Substitutions in a minibinder against a bacterial DUF1844 domain-containing protein

The target was a bacterial DUF1844 domain-containing protein.

Target sequence: MLASAEEVGVSARPEISFNALVVSLATSAAVHLGDVVDSSSGKRQSPNIEAAGHMLDLLVVLADKTKGNLTPGEEVFLTRVLKELRMRYAEACNSGGSATP

Starting minibinder: DIEALYITMSFSLEELIEEVKKGNDEELKKRVRRRLPFFKLFFPVIIEADPEKAEELYELFKELAKALKENGFEEDLFETLDEIMEEVYGEQ

In silico complex, binder last:
Amino acid sequence: MLASAEEVGVSARPEISFNALVVSLATSAAVHLGDVVDSSSGKRQSPNIEAAGHMLDLLVVLADKTKGNLTPGEEVFLTRVLKELRMRYAEACNSGGSATP
Amino acid sequence: DIEALYITMSFSLEELIEEVKKGNDEELKKRVRRRLPFFKLFFPVIIEADPEKAEELYELFKELAKALKENGFEEDLFETLDEIMEEVYGEQ
């Protein structure tokens, strides 16, 4: 368990950190998959597999460009995010998304 | 953005609680199963960033677990929720 107050510092202000960027992209992907509520509308969106795939692609590019340059906490978080989103994306494509090569 | 993540999780949990109280069908079971990994992934981020908001989410996780149990959902679903809450709060 990490020390929350000291680690973050100013918790009320949005931070532009690597994990914050990952959260932003992953949340957008999950909203597009229809898995979570869109914070701006307050409603769950209809699945948009293409948009979800684009968010996942951005995360993959991010992982590739930062390889070997992440803190252990950043690496663990990004790895978990990619694993879960790849699995969910694949399920969405199988279930009825548009299958484009 | 911690604020957007909190709002997303809060609304997603509230929506699920409401739906679970209304029924227990295969589509809802799938939706719950799809969302739990996302909650498990992101809850620790909120705990680190804003313990007060984490406490609010913790209460919602408890409500969801209770609703799942009361409406006959599979044990592995609410066991996953208990694991999320216990791993972070139960280890104190």

All structures and binding effects described here were predicted by a model, and experiments might show something different.

The first variant, E15L/E19D, changed two glutamates on the binder's first helix, both salt-bridged to target Arg44. Predicted binding was reduced, and the starting design remained the current lead. The variant could not be placed reliably on the target. Leucine has no charge and aspartate has a shorter reach than glutamate, so either substitution may have disrupted the pairing with the arginine.

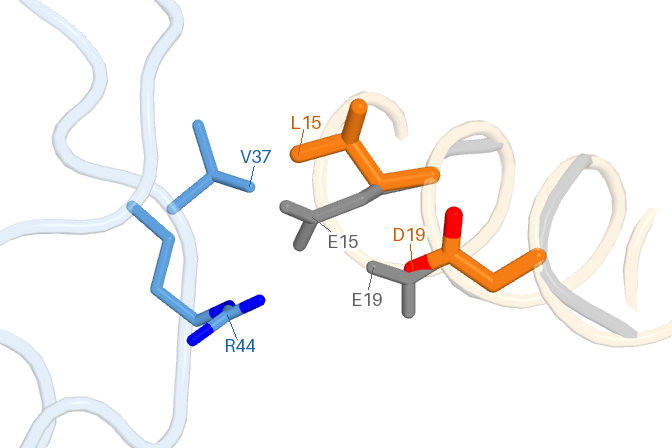
E15L/E19D overlaid on the earlier pose near target Val37 and Arg44, with old side chains gray, new ones orange and target residues blue. These views use one predicted model apiece and draw its polar contacts as dashes; the text follows the consensus of the predictions, so the two can differ.

A4D replaced a first-helix alanine that only grazed target Ser39. This substitution was predicted to improve binding and was carried forward. Binder Asp4 made the same marginal contact, so the contacts did not explain the gain.

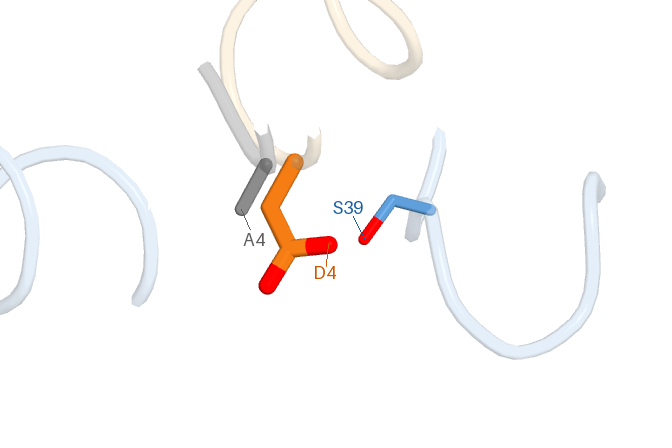
A4D beside target Ser39.

D4A/F42L restored the alanine near target Ser39 and changed binder Phe42, which rested against target Val23 and Ala26 from the second helix. The variant was a much poorer predicted binder and was dropped. No dependable bound structure emerged. Because the loss exceeded the earlier gain from A4D, removing the aromatic ring probably contributed, perhaps by leaving a hydrophobic surface less well covered.

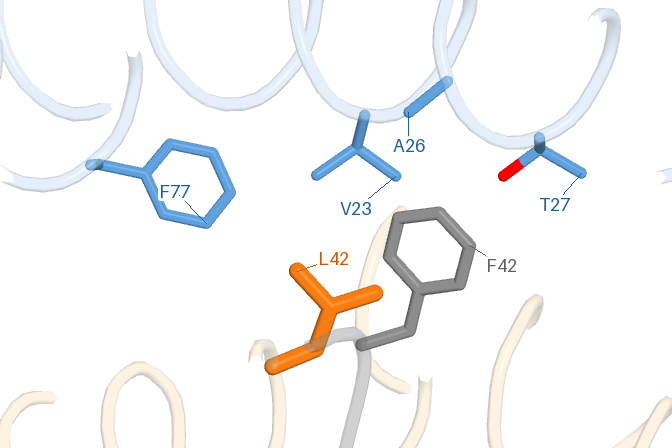
F42L with target Val23, Ala26, Thr27 and Phe77.

In S12V/R31H, the binder residues replaced were first-helix Ser12, hydrogen-bonded to the backbone of target Val37, and second-helix Arg31, close to the similarly charged target Arg44. Predicted binding was greatly reduced, so the current lead stood. The variant's position on the target was uncertain. Valine lacks the hydroxyl needed for that hydrogen bond, a plausible cause, although the histidine's effect could not be separated.

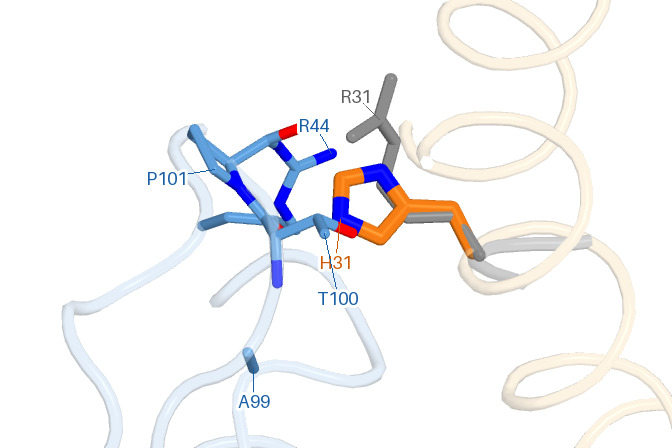
R31H overlaid on the earlier pose, with target Arg44, Ala99, Thr100 and Pro101.

F11L/R31L changed binder Arg31 again, along with first-helix Phe11, which lay against target Val37 and Gly42. This was a better predicted binder and became the current lead. Binder Leu11 kept the Val37 contact, and Leu31 settled against target Arg44. Elsewhere, binder Phe42 gained contacts with target Phe77 and Val81, while binder Phe38 lost those with target Asp35, Leu85 and Arg88. Relief of charge repulsion may have helped, but neither substitution was tested alone.

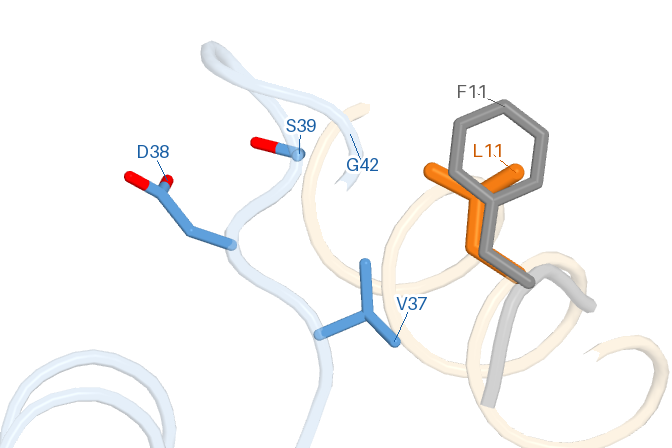
F11L with target Val37, Asp38, Ser39 and Gly42.

E15P/F38M altered binder Glu15, the salt-bridge partner of target Arg44, and second-helix Phe38, which contacted target Thr27, Ala30 and Val36. The pair was predicted to impair binding severely and was not kept. The modelled complex was too uncertain to interpret. Proline removes the charge and tends to break helices, while methionine exchanges a rigid ring for a flexible chain, and either could have been costly.

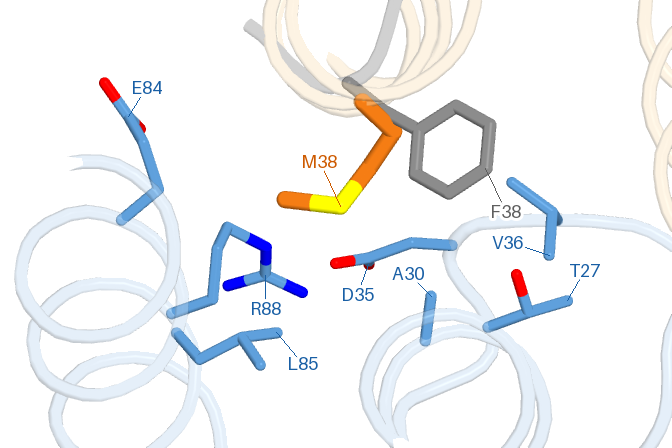
F38M among target residues including Thr27, Ala30, Val36 and Leu85.

D1S/S12T changed the binder's N-terminal Asp1, which brushed target Ala20 and Ser24, and its Ser12, bonded to the target Val37 backbone. Predicted binding was improved, and both substitutions were adopted. Binder Ser1 stayed peripheral, while Thr12 preserved the hydrogen bond and added packing against target Val36. Threonine offers both a hydroxyl and a methyl group, which may suit this site, though its share of the gain was not isolated. The improvement came despite binder Arg34 losing a salt bridge to target Asp35.

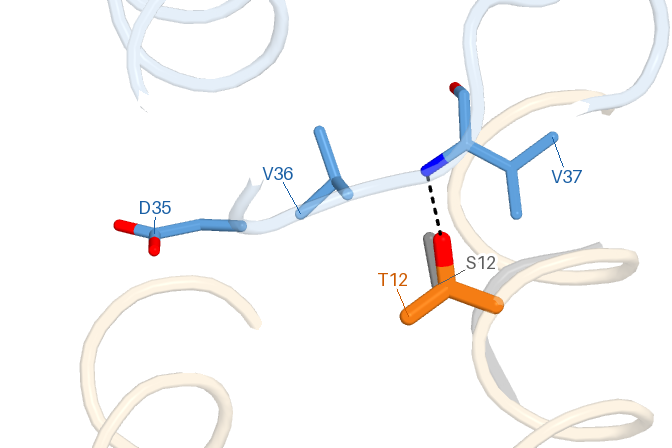
S12T beside target Asp35, Val36 and Val37.

T8S removed a methyl group from first-helix Thr8, which touched target Thr27 and Val36 and hydrogen-bonded to the Val37 backbone. The result was a poorer predicted binder, so threonine stayed. Binder Ser8 bonded to the backbone of target Val37 and Ser39 but lost the packing. This suggested that the position needed nonpolar contact as well as a hydroxyl.

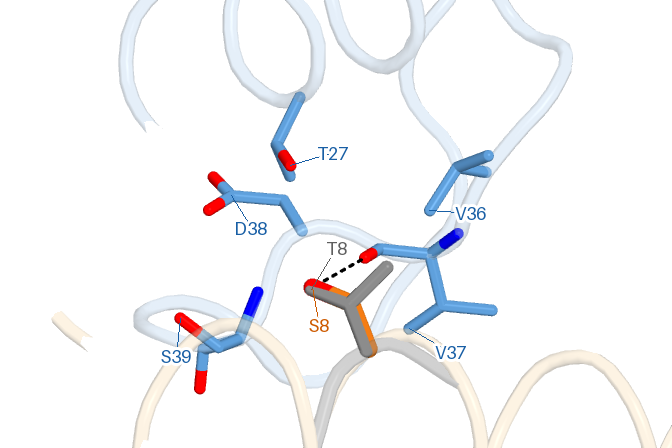
T8S with target Thr27, Val36, Val37 and Ser39.

D4Y/P37R put larger side chains at binder Asp4 and second-helix Pro37, which had only glancing contact with target Ser39 and Glu84, respectively. Predicted binding was essentially unchanged, and the current lead was retained. Binder Tyr4 reached target Thr27 and Ser39, and binder Arg37 formed a salt bridge with target Glu91. However, binder Thr8 lost its hydrogen bond to target Val37, so gains and losses may have cancelled.

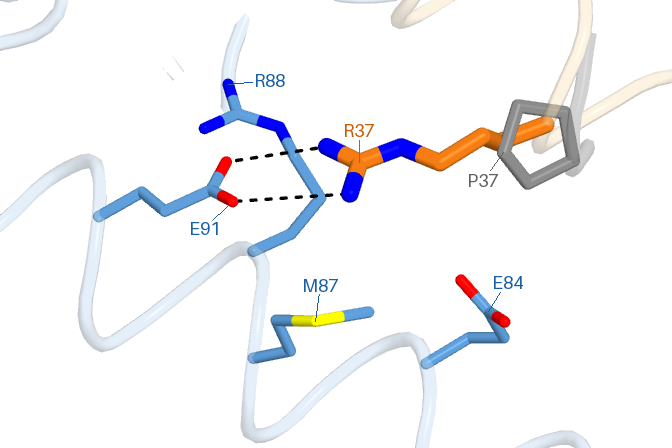
P37R with target Glu84, Met87, Arg88 and Glu91.

S1D/R35N changed binder Ser1, lightly touching target Ser24, and second-helix Arg35, which hydrogen-bonded to the backbone of target Gly34 and Asp35 and lay near target Arg44. The variant was predicted to improve binding and took over as the current lead. Binder Asp1 remained marginal, Asn35 kept the bond to target Asp35, and binder Leu31 and Arg34 gained packing against that aspartate. A neutral amide may have preserved useful bonding without repelling target Arg44, although the two substitutions were not separated.

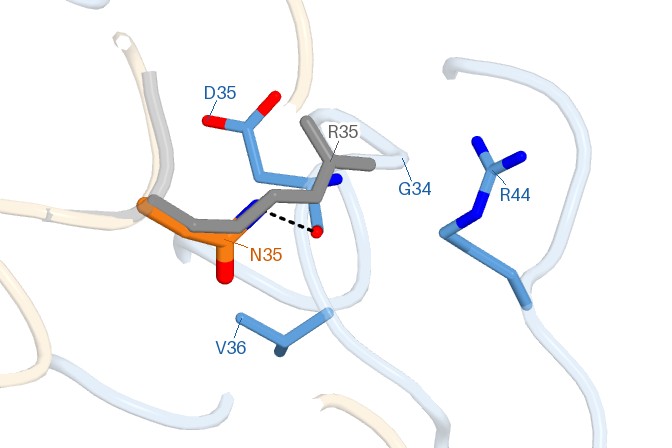
R35N with target Gly34, Asp35, Val36 and Arg44.

L5A/Y6M involved neighbors on the binder's first helix: Leu5 contacted target Val23, whereas Tyr6 had no persistent partner on the target. Predicted binding was improved, and both were carried forward. Binder Ala5 now touched target Thr27, and binder Met6 stayed out of the interface. Binder Ile2 came against target Ala20 and Val23 and formed a backbone hydrogen bond to Ser24. The smaller residue might have let the start of the helix sit closer, but an indirect effect of the methionine was also possible.

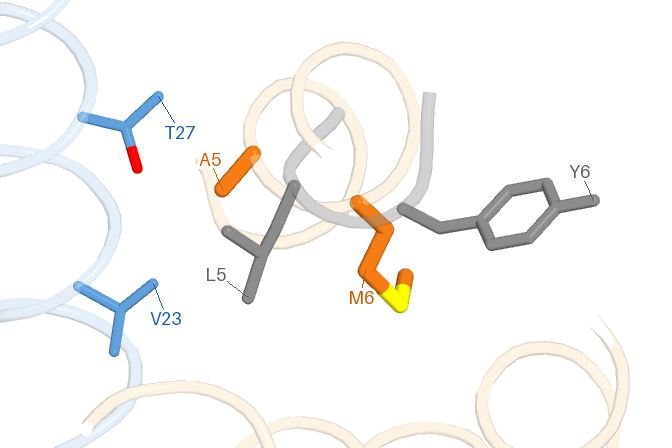
L5A/Y6M with target Val23 and Thr27.

D1S/A49I changed binder Asp1, which by then had a backbone hydrogen bond to target Ser24, and second-helix Ala49, which made no consistent target contact. This gave a better predicted binder, which became the current lead. Binder Ser1 kept the bond, and Ile49 reached target Ala20, possibly extending the hydrophobic interface. Swaps in both directions at binder position 1 had now accompanied improvements, always with another substitution, so no preference there was established.

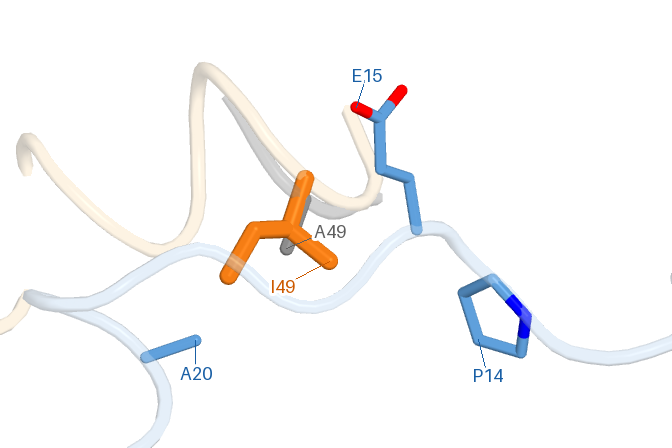
A49I with target Pro14, Glu15 and Ala20.

L41W/F42N replaced adjacent residues on the binder's second helix: Leu41, against target Arg80 and Val81, and Phe42, against target Val23, Ala26 and Phe77. The combination was predicted to impair binding and was set aside. Binder Trp41 spread across target Ala26, Val81, Glu84 and Leu85, but binder Asn42 retained only Val23. A small polar amide probably matched this hydrophobic patch poorly, though the tryptophan's bulk could also have been responsible.

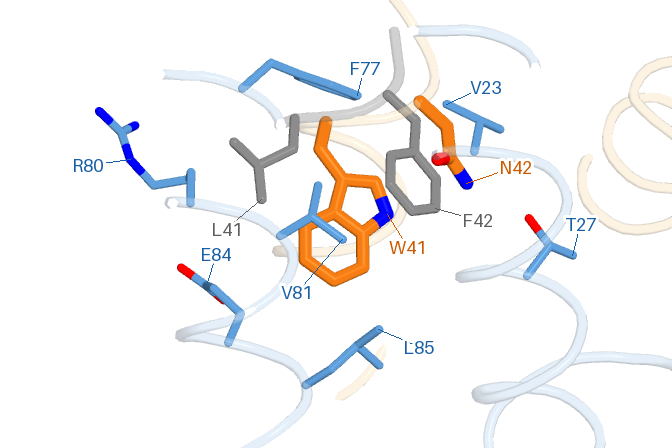
L41W/F42N among target residues including Val23, Phe77, Val81 and Leu85.

T8Y/F42L changed the same phenylalanine together with binder Thr8, which contacted target Thr27 and Val36 and bonded to the backbone of Val37 and Ser39. Predicted binding was sharply reduced, and neither substitution was kept. Binder Tyr8 lay across target Thr27, Val31, Val36 and Ser39 without those hydrogen bonds, while binder Leu42 lost target Ala26. Tyrosine's hydroxyl presumably sat too far out to replace threonine's, but F42L had also been part of an earlier large loss.

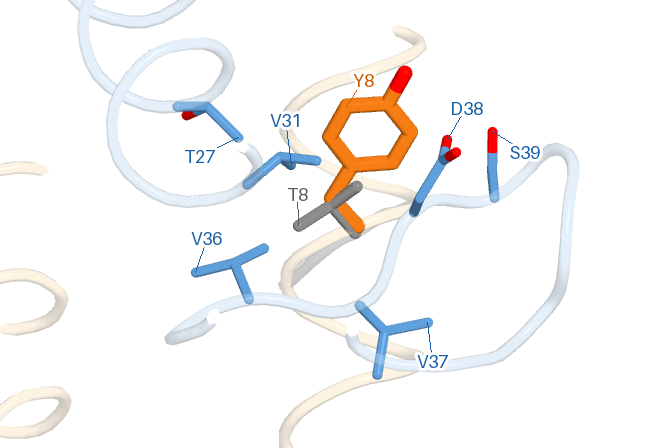
T8Y with target Thr27, Val31, Val36, Val37 and Ser39.

V45I enlarged second-helix Val45, which sat against target Asn19, Val23 and Phe77. The variant was about as good a predicted binder as the current lead, which stayed in place. Binder Ile45 had the same partners, suggesting that the extra carbon fitted but added little.

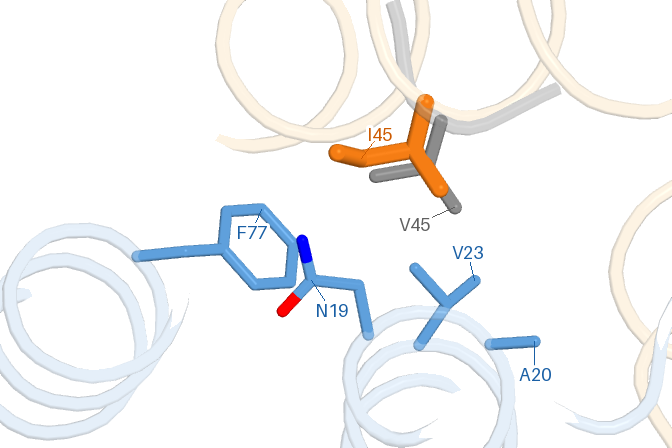
V45I with target Asn19, Ala20, Val23 and Phe77.

L31F/V45T changed that valine along with binder Leu31, which rested on target Asp35 and Arg44. It was a far poorer predicted binder and was discarded. Binder Phe31 kept only target Arg44, and binder Thr45 lost target Phe77. The salt bridge between binder Arg34 and target Glu91 also disappeared. A hydroxyl in the hydrophobic patch, a bulky ring beside the target loop, or both may have caused the drop.

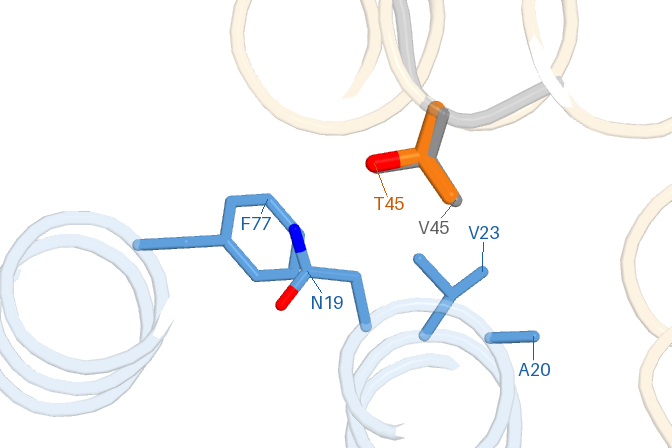
V45T with target Asn19, Ala20, Val23 and Phe77.

The best design overall was the one produced by D1S/A49I. It carried D1S/A4D/L5A/Y6M/F11L/S12T/R31L/R35N/A49I and was a far better predicted binder than the starting design, with a confidently modelled interface.

Final sequence: SIEDAMITMSLTLEELIEEVKKGNDEELKKLVRRNLPFFKLFFPVIIEIDPEKAEELYELFKELAKALKENGFEEDLFETLDEIMEEVYGEQ

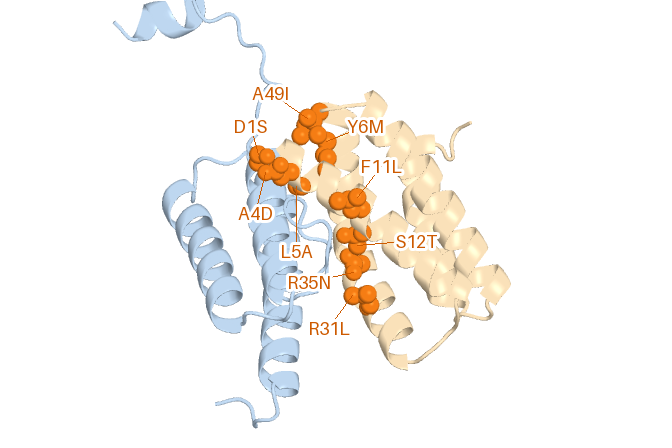
The final complex, with the target pale blue, the binder pale orange and side chains that differ from the start as orange spheres.

Along the target loop from Gly34 to Arg44, the predictions favored threonine at binder positions 8 and 12, where it combined hydrogen bonds to the target backbone with packing on target Val36. Near target Arg44, they favored keeping binder Glu15 for its salt bridge and using neutral residues, leucine at 31 and asparagine at 35, in place of arginines.

Against the target's helices, the predictions favored a hydrophobic binder face: phenylalanine at 38 and 42, leucine at 41, and valine or isoleucine at 45, together covering target Val23, Ala26, Phe77, Val81 and Leu85. Binder Ile2, a small Ala5 and Ile49 extended that surface. They disfavored variants that gave up threonine at 8, the hydroxyl at 12, the charge at 15 or either phenylalanine ring, or that put polar residues at 42 or 45. Most of these preferences were inferred from paired substitutions, and the most direct evidence was for threonine over serine at 8, aspartate over alanine at 4, and tolerance of isoleucine at 45.